Student: What chemical problem does this target's site pose for a binder?

Tutor: It asks for two kinds of contact at once. The target is a DUF4340 domain-containing protein from Burkholderiales, perhaps only one domain of it. Its site has a broad strand surface rich in greasy and aromatic side chains, among them Tyr87, Met89, Ile144 and Tyr165. Around that lie charged and polar groups such as Arg78, Asp85 and Gln142, plus loop backbone that can hydrogen bond. A binder must cover the greasy part without leaving polar groups unsatisfied.

Student: Here are the two chains, each numbered sequentially from its first residue. The target is MTDNGSVVLLNDDGTWRYISNESDKGNTPIAINKGLFQKADNQTFQVKSGRNKSAVWLDPRKWIFQKPDTGTSPAEYRFQLKTGDLYGMLITEQIEVELERLPQLAFEMLRRTAPNARVVSQEYRVVNDYKIVKMRIDATVQGINLSYIGYYTSDKSGSTQFLIYTASNLVDKITPDIDEFLNGLTRQK
The binder is a nanobody, which meets the target through three loops, CDR1 to CDR3, and it starts as QVQLQESGGGLVQPGGSLTLSCAASGYTLNIFAMGWFRQAPGKENEGVAAIFRKSGSTTYADSVKGRFTISRDNAKDTVYLRMNSLKPEDTAIYYCASMSPDNPLNLKWKYWGQGTQVTVSS

Co-folded model of the target and the binder:
Amino acid sequence: MTDNGSVVLLNDDGTWRYISNESDKGNTPIAINKGLFQKADNQTFQVKSGRNKSAVWLDPRKWIFQKPDTGTSPAEYRFQLKTGDLYGMLITEQIEVELERLPQLAFEMLRRTAPNARVVSQEYRVVNDYKIVKMRIDATVQGINLSYIGYYTSDKSGSTQFLIYTASNLVDKITPDIDEFLNGLTRQK
Amino acid sequence: QVQLQESGGGLVQPGGSLTLSCAASGYTLNIFAMGWFRQAPGKENEGVAAIFRKSGSTTYADSVKGRFTISRDNAKDTVYLRMNSLKPEDTAIYYCASMSPDNPLNLKWKYWGQGTQVTVSS
Repeated sequence: MTDNGSVVLLNDDGTWRYISNESDKGNTPIAINKGLFQKADNQTFQVKSGRNKSAVWLDPRKWIFQKPDTGTSPAEYRFQLKTGDLYGMLITEQIEVELERLPQLAFEMLRRTAPNARVVSQEYRVVNDYKIVKMRIDATVQGINLSYIGYYTSDKSGSTQFLIYTASNLVDKITPDIDEFLNGLTRQK
Repeated sequence: QVQLQESGGGLVQPGGSLTLSCAASGYTLNIFAMGWFRQAPGKENEGVAAIFRKSGSTTYADSVKGRFTISRDNAKDTVYLRMNSLKPEDTAIYYCASMSPDNPLNLKWKYWGQGTQVTVSS
């Protein structure tokens, strides 16, 4: 993902880095994916956040959802693919966070319990007219290789993390289900 | 709210075979994966094998690949560990565990069985 409009500086030692401003020490600018990302026609059921203006369109024949027990999860809603080991969650807060910081905060939270976690990729997308960061994190959690793939966004109504997690070796096989699920993220009215 | 009950441990000679069973009960729809762990005297607890509930995808420790097979019976909510070509270093207490998908930011092997002893000696 080399030619995405990022500014590049040559270091004195002949190596390269991306820049966006003086605070870009150790950070790489997030690439932009200009593709079209929108909900699918089969996603006919909407789950609305009660905490902020986010909502999620689902295909009700493929997915179930539920509220977690109080105190057992950061999620407002959990999701599960009926036919596979693909799990999702919607985390909603009423506090607006800068779009670039929200994925970093989410990553830092995961590293507290999975210190080997690493960011595999990040990119900006526009999904249902909604600017988001897509981020993939890979981690070994309690001996299992997991991937977390999510959309991170924030507006006046608060911040939202909408993500899936599954075994890292399943990701390539179920990418269409992952993409469809995540592209259901919308705003209420 | 998941209970796990192991069976099938015992004494076996080197080169022998043994199959462990772990029956899950309670709210078993909340199981993401099941696994086998072992702890030998004076050693740390180590993962042996795991299986995802719906896909059946498996993972194995390098020390048991080719000798041990994890499998499951969906109708009985039971997983099995078939152990072949057993060696004295396989001697350990074997534990069954299940992982819940409830908190993806703090996933844990949440429910554990009592353990079953496997002893490999001549």

Tutor: Keep one caution in mind. Everything here is computed: a structure prediction model supplies both the poses and the interface score that ranks the designs, and no assay stands behind any of it.

Student: The first step is Pro101Ser, in CDR3. In the starting design, Pro101 lies against the target's Tyr87 and Tyr165, and its backbone hydrogen bonds to Tyr165. What does serine do?

Tutor: The variant ranks lower, so the starting design remains the parent. The model doesn't place Ser101 dependably, so its contacts can't be read. A likely reason is that serine, small and polar, covers two aromatic rings less well than proline.

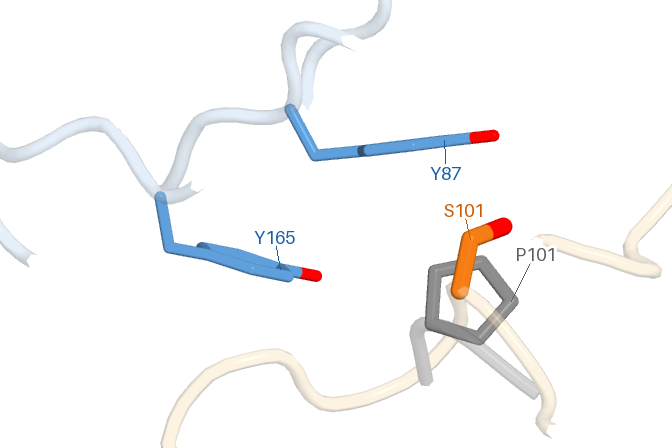
Close-up of Pro101Ser, with the old side chain in gray, the new one in orange and the target's Tyr87 and Tyr165 in blue. Each close-up shows one of several predicted models, with close polar atoms joined by dashes; only those that persist from model to model count as bonds in the text.

Student: Next is Phe32Met, in CDR1. Phe32 rests on the target's Tyr87 and Leu146.

Tutor: Here predicted affinity rises by a large margin, and the methionine design becomes the parent. Oddly, Met32 keeps Tyr87 but loses Leu146, while the binder's Met99 picks up Gln142. That short list doesn't explain so large a gain. Perhaps a slim, flexible side chain simply fits here more easily than a rigid ring.

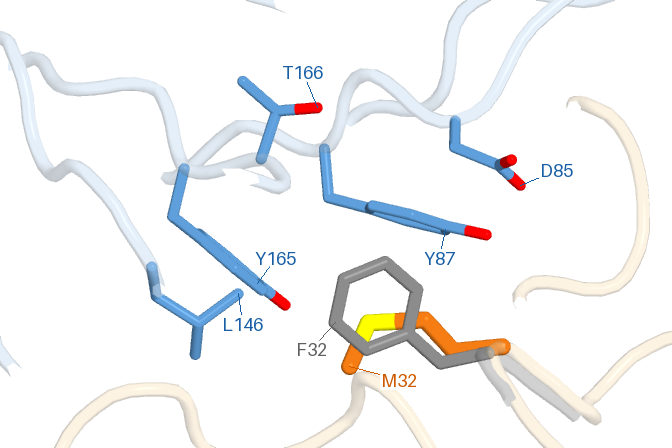
Close-up of Phe32Met with the target's Asp85, Tyr87, Leu146, Tyr165 and Thr166.

Student: Then two replacements come together, Ser55Pro + Asn103Thr. Ser55, in CDR2, hydrogen bonds to the target's Asp85 through both backbone and side chain, and touches Leu170. Asn103, in CDR3, only grazes Thr72 and Pro74.

Tutor: The pair ranks lower, and the parent stays. Pro55 loses both hydrogen bonds and keeps only a slight touch on Asp85, while Thr103 still grazes Thr72. Losing polar partners for a charged aspartate may well hurt, but the step can't separate the two replacements.

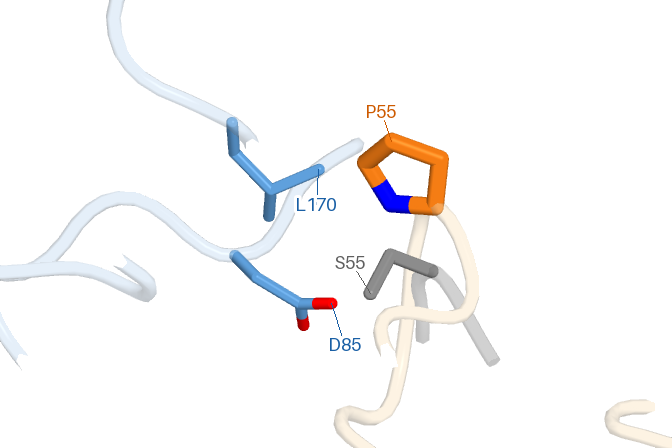
Close-up of Ser55Pro with the target's Asp85 and Leu170.

Student: What about Ser57Val, also in CDR2? Ser57 hydrogen bonds to the target's Asn169.

Tutor: Predicted affinity goes up, and this variant is the new parent. Val57 gives up that hydrogen bond and settles against Ala167 and Leu170 instead. The likely gain is a greasy side chain meeting greasy neighbors.

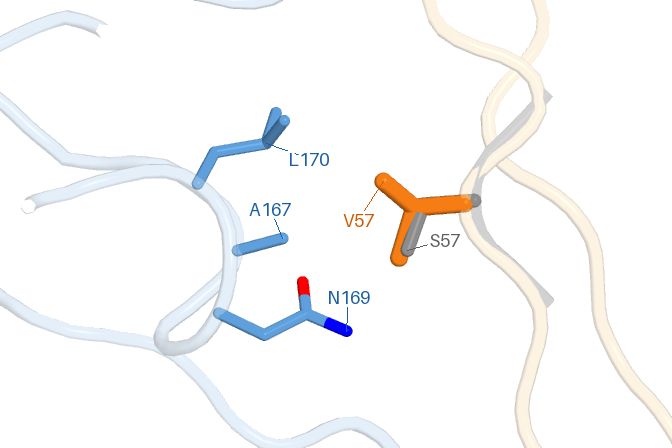
Close-up of Ser57Val with the target's Ala167, Asn169 and Leu170.

Student: The same position changes again, with Val57Gln. So the contacts at stake are those with Ala167 and Leu170.

Tutor: This one ranks below the parent, and valine is kept. Gln57 reaches Asn169 but no longer covers Ala167 or Leu170. Again the inference is about polarity: a polar side chain serves those two neighbors less well.

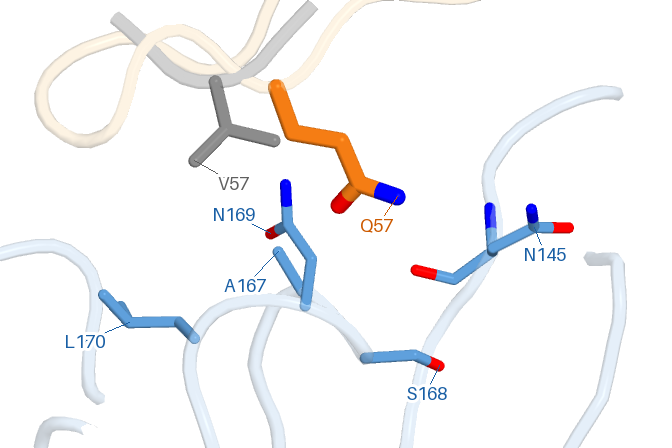
Close-up of Val57Gln with the target's Asn145, Ala167, Ser168, Asn169 and Leu170.

Student: Back to CDR1 for Met32Leu. Met32 touches the target's Tyr87. Can leucine, also greasy, stand in?

Tutor: Not according to the model: predicted affinity falls, and Met32 stays in the parent. Leu32 actually touches both Tyr87 and Tyr165, although the binder's Pro101 loses its own contact with Tyr165. The contacts at position 32 don't account for the drop. Leucine is shorter and branched, so shape may matter as well as greasiness.

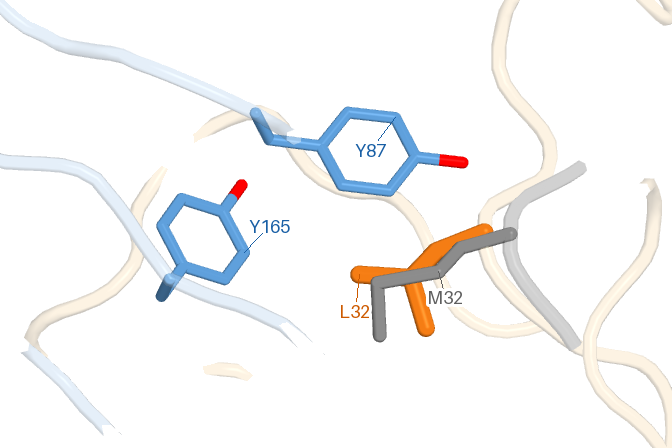
Close-up of Met32Leu with the target's Tyr87 and Tyr165.

Student: Now a CDR3 pair, Met99Gly + Asn103Trp. Met99 sits against the target's Gln142 and Ile144, and Asn103 just brushes Pro74.

Tutor: The pair ranks far lower, and the parent is unchanged. Gly99 has no lasting contact with the target. Trp103 does find Met89 and Ile91, but the binder's Phe52, Pro101 and Pro104 each lose a contact elsewhere. Removing a large greasy side chain and adding a bulky one could both disturb the fit, and nothing here says which matters more.

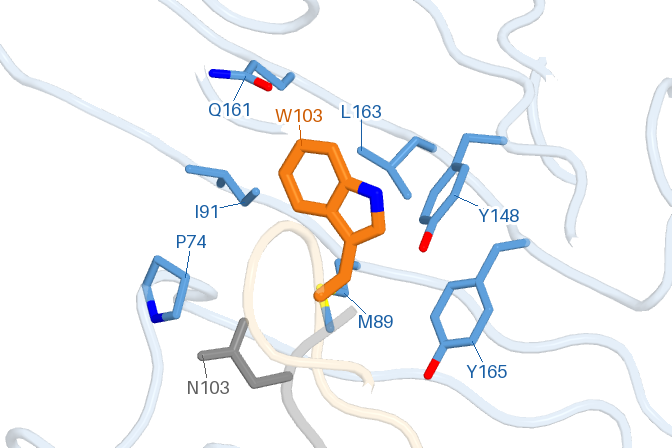
Close-up of Asn103Trp with the target's Pro74, Met89, Ile91, Tyr148, Gln161, Leu163 and Tyr165.

Student: Another pair is Ser55Tyr + Leu105Met. Ser55 has its two hydrogen bonds to Asp85 and its contact with Leu170. Leu105, in CDR3, hydrogen bonds to the target's Thr113 through its backbone.

Tutor: The design holds level with the parent, which is therefore kept. Tyr55 keeps the backbone bond to Asp85 and lies against Gly84, Asp85 and Leu170, but the side-chain bond is gone. Met105 keeps the backbone bond to Thr113 and adds Leu110. Gains and losses may offset each other, though the pair hides each replacement's share.

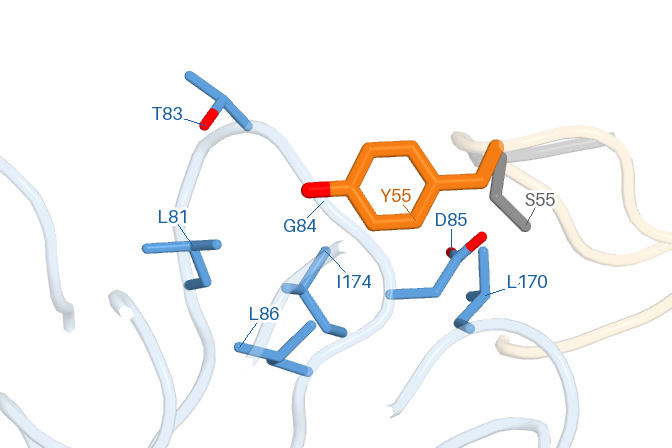
Close-up of Ser55Tyr with the target's Leu81, Thr83, Gly84, Asp85, Leu86, Leu170 and Ile174.

Student: Asp102Lys looks drastic. In CDR3, Asp102 forms a salt bridge with the target's Arg78, and lysine reverses the charge.

Tutor: Yet the predicted affinity barely moves, and the parent stays. Lys102 lies along Arg78 with like charges close together, which ought to be unfavorable. The contacts don't explain why the model is so indifferent; perhaps the salt bridge adds little to its score.

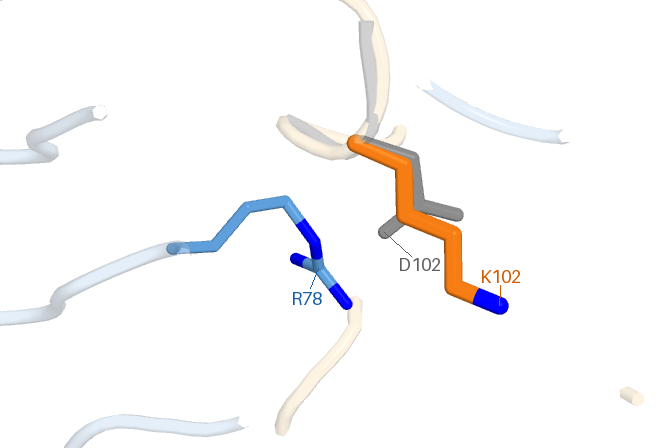
Close-up of Asp102Lys with the target's Arg78.

Student: Next comes Leu107Pro, further along CDR3, where Leu107 touches the target's Val141.

Tutor: It ranks lower, so leucine remains. Pro107 still touches Val141, but the binder's Met99 loses Gln142 and Pro101 loses Tyr165. Proline is rigid, so it may be shifting the loop around it more than weakening its own contact.

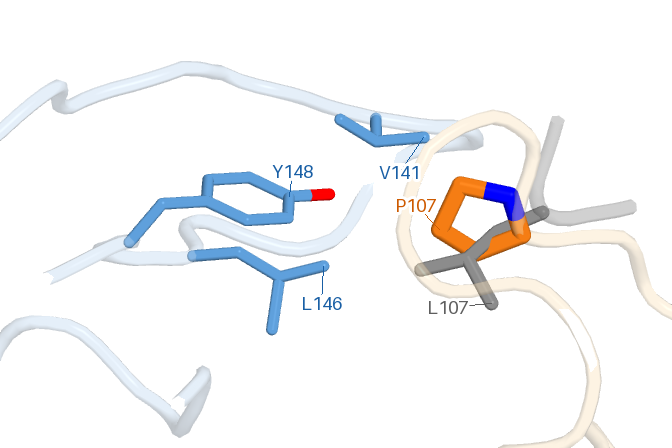
Close-up of Leu107Pro with the target's Val141, Leu146 and Tyr148.

Student: And its neighbor, in Asn106Asp? Asn106 rests on the target's Thr113.

Tutor: No real change in rank, and the parent is kept. Asp106 has no lasting contact with the target, and the binder's Met99 loses Ile144. The asparagine's contact seems to count for little in the prediction.

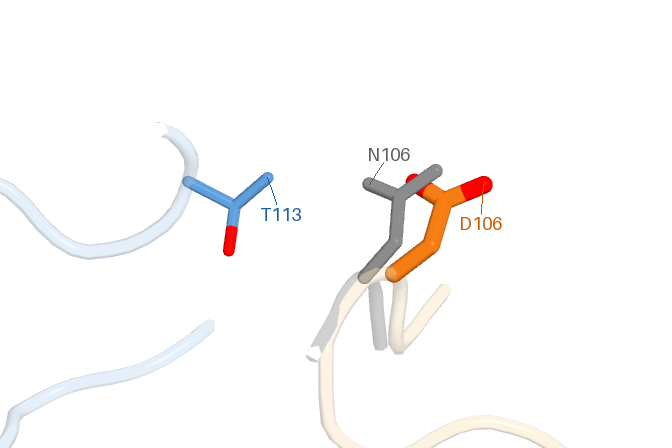
Close-up of Asn106Asp with the target's Thr113.

Student: Then two tyrosines arrive together, Thr59Tyr + Leu105Tyr. Thr59, in CDR2, scarcely meets the target's Gly143, and Leu105 has its backbone bond to Thr113.

Tutor: Predicted affinity climbs, and the double variant becomes the parent. Tyr59 covers Ile144 and Asn145, and its side chain hydrogen bonds to Asn145's backbone. Tyr105 lies against Ala106, Met109, Leu110 and Gln161, hydrogen bonds to Gln161, and keeps the backbone bond to Thr113. Elsewhere, the binder's Tyr27 gains a bond to Gln66 and Asn30 one to Arg78. Tyrosine offers both a greasy ring and a polar hydroxyl, which suits such mixed surroundings, but the credit can't be divided between the two.

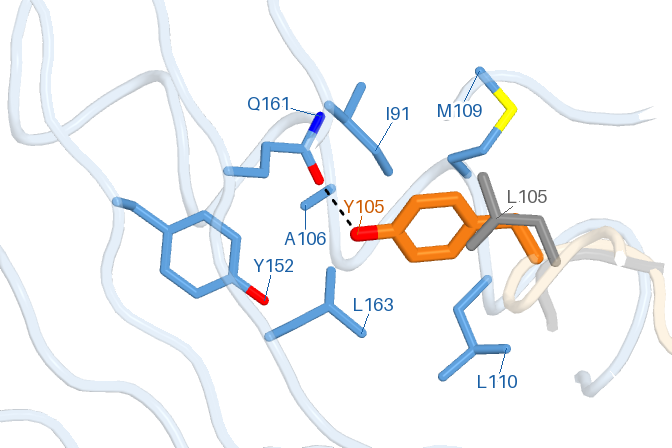
Close-up of Leu105Tyr with the target's Ile91, Ala106, Met109, Leu110, Tyr152, Gln161 and Leu163.

Student: With that parent, the next pair is Ser55Arg + Pro101Gly. Ser55 still has both bonds to Asp85 and touches Leu170, while Pro101 still lies on Tyr87 and Tyr165 with its backbone bond to Tyr165.

Tutor: The pair ranks lower, and the parent holds. Arg55 bonds to Thr83's backbone and keeps its own backbone bond to Asp85, but loses the side-chain bond and Leu170. Gly101 keeps only its backbone bond. Glycine has no side chain to cover the rings, a plausible cost, but this step alone can't assign the blame.

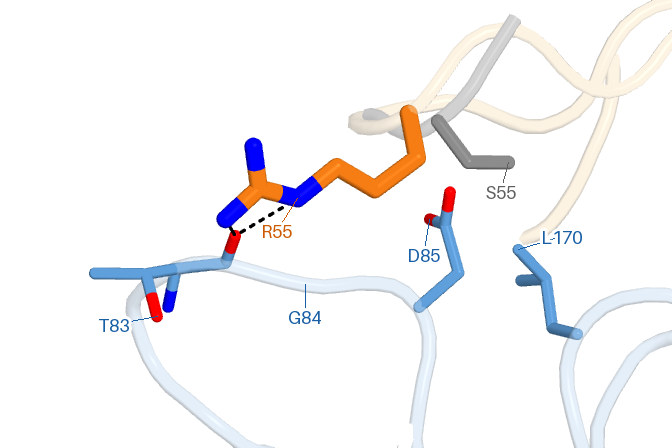
Close-up of Ser55Arg with the target's Thr83, Gly84, Asp85 and Leu170.

Student: What of Lys54Ile, in CDR2? The Lys54 side chain bonds to the backbones of the target's Leu81 and Lys82. The residue also touches Gly84 and Asp85, and its backbone bonds to Asp85.

Tutor: The two designs rank about evenly, so lysine stays. Ile54 loses the side-chain bonds but keeps everything else you list. The retained contacts may be enough for the model.

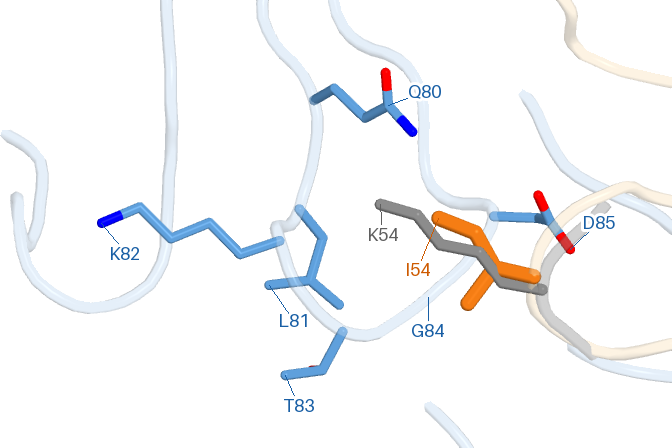
Close-up of Lys54Ile with the target's Gln80, Leu81, Lys82, Thr83, Gly84 and Asp85.

Student: Pro101Gly also appears by itself, against the same contacts with Tyr87 and Tyr165.

Tutor: Alone, it sends predicted affinity down sharply, and the parent keeps its proline. Gly101 retains the backbone bond to Tyr165 but covers neither ring, and the binder's Val57 loses Ala167. So the backbone bond does not seem to be enough; the side chain's cover over the rings probably matters.

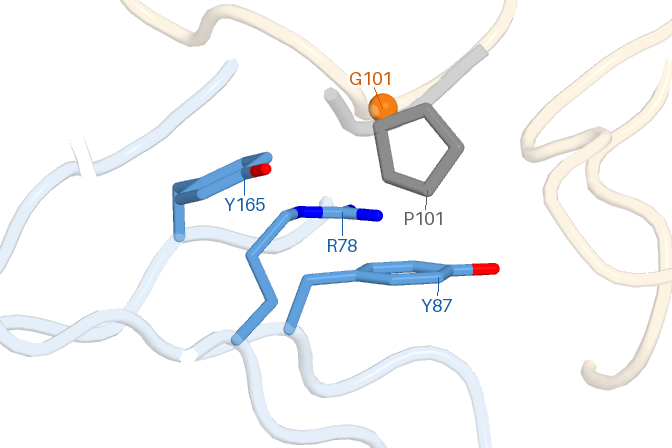
Close-up of Pro101Gly with the target's Arg78, Tyr87 and Tyr165.

Student: Which design stands as the overall best?

Tutor: The one carrying Phe32Met, Ser57Val, Thr59Tyr and Leu105Tyr, which ranks far above the starting design. Its sequence is QVQLQESGGGLVQPGGSLTLSCAASGYTLNIMAMGWFRQAPGKENEGVAAIFRKSGVTYYADSVKGRFTISRDNAKDTVYLRMNSLKPEDTAIYYCASMSPDNPYNLKWKYWGQGTQVTVSS

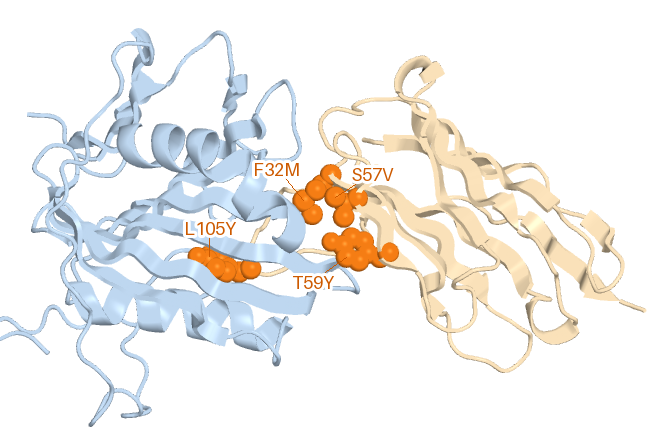
The whole final complex, with the target in pale blue, the binder in pale orange and the side chains that differ from the start as orange spheres.

Student: So what does this target want from a binder?

Tutor: The predictions favor proline at 101, covering Tyr87 and Tyr165; serine and glycine both fall short there. At 32 they favor methionine over phenylalanine and leucine, for reasons the contacts leave unclear. At 57 they favor a compact, greasy side chain beside Ala167 and Leu170, rather than serine or glutamine. Leucine at 107 is preferred to rigid proline.

Student: And where is the evidence less clear?

Tutor: Tyrosines at 59 and 105 are favored as a pair, joining ring contacts to hydrogen bonds. Ser55, with its bonds to Asp85, is a sensible residue to keep, but every replacement there came with another. The same doubt covers Met99, whose loss was tested only alongside a tryptophan at 103. Positions 54, 102 and 106 look tolerant of the single replacements tried, even when a hydrogen bond or salt bridge disappears. What the predictions advise against is stripping cover from the aromatic rings, putting polar side chains against the greasy patch near 57, or stiffening CDR3 at 107.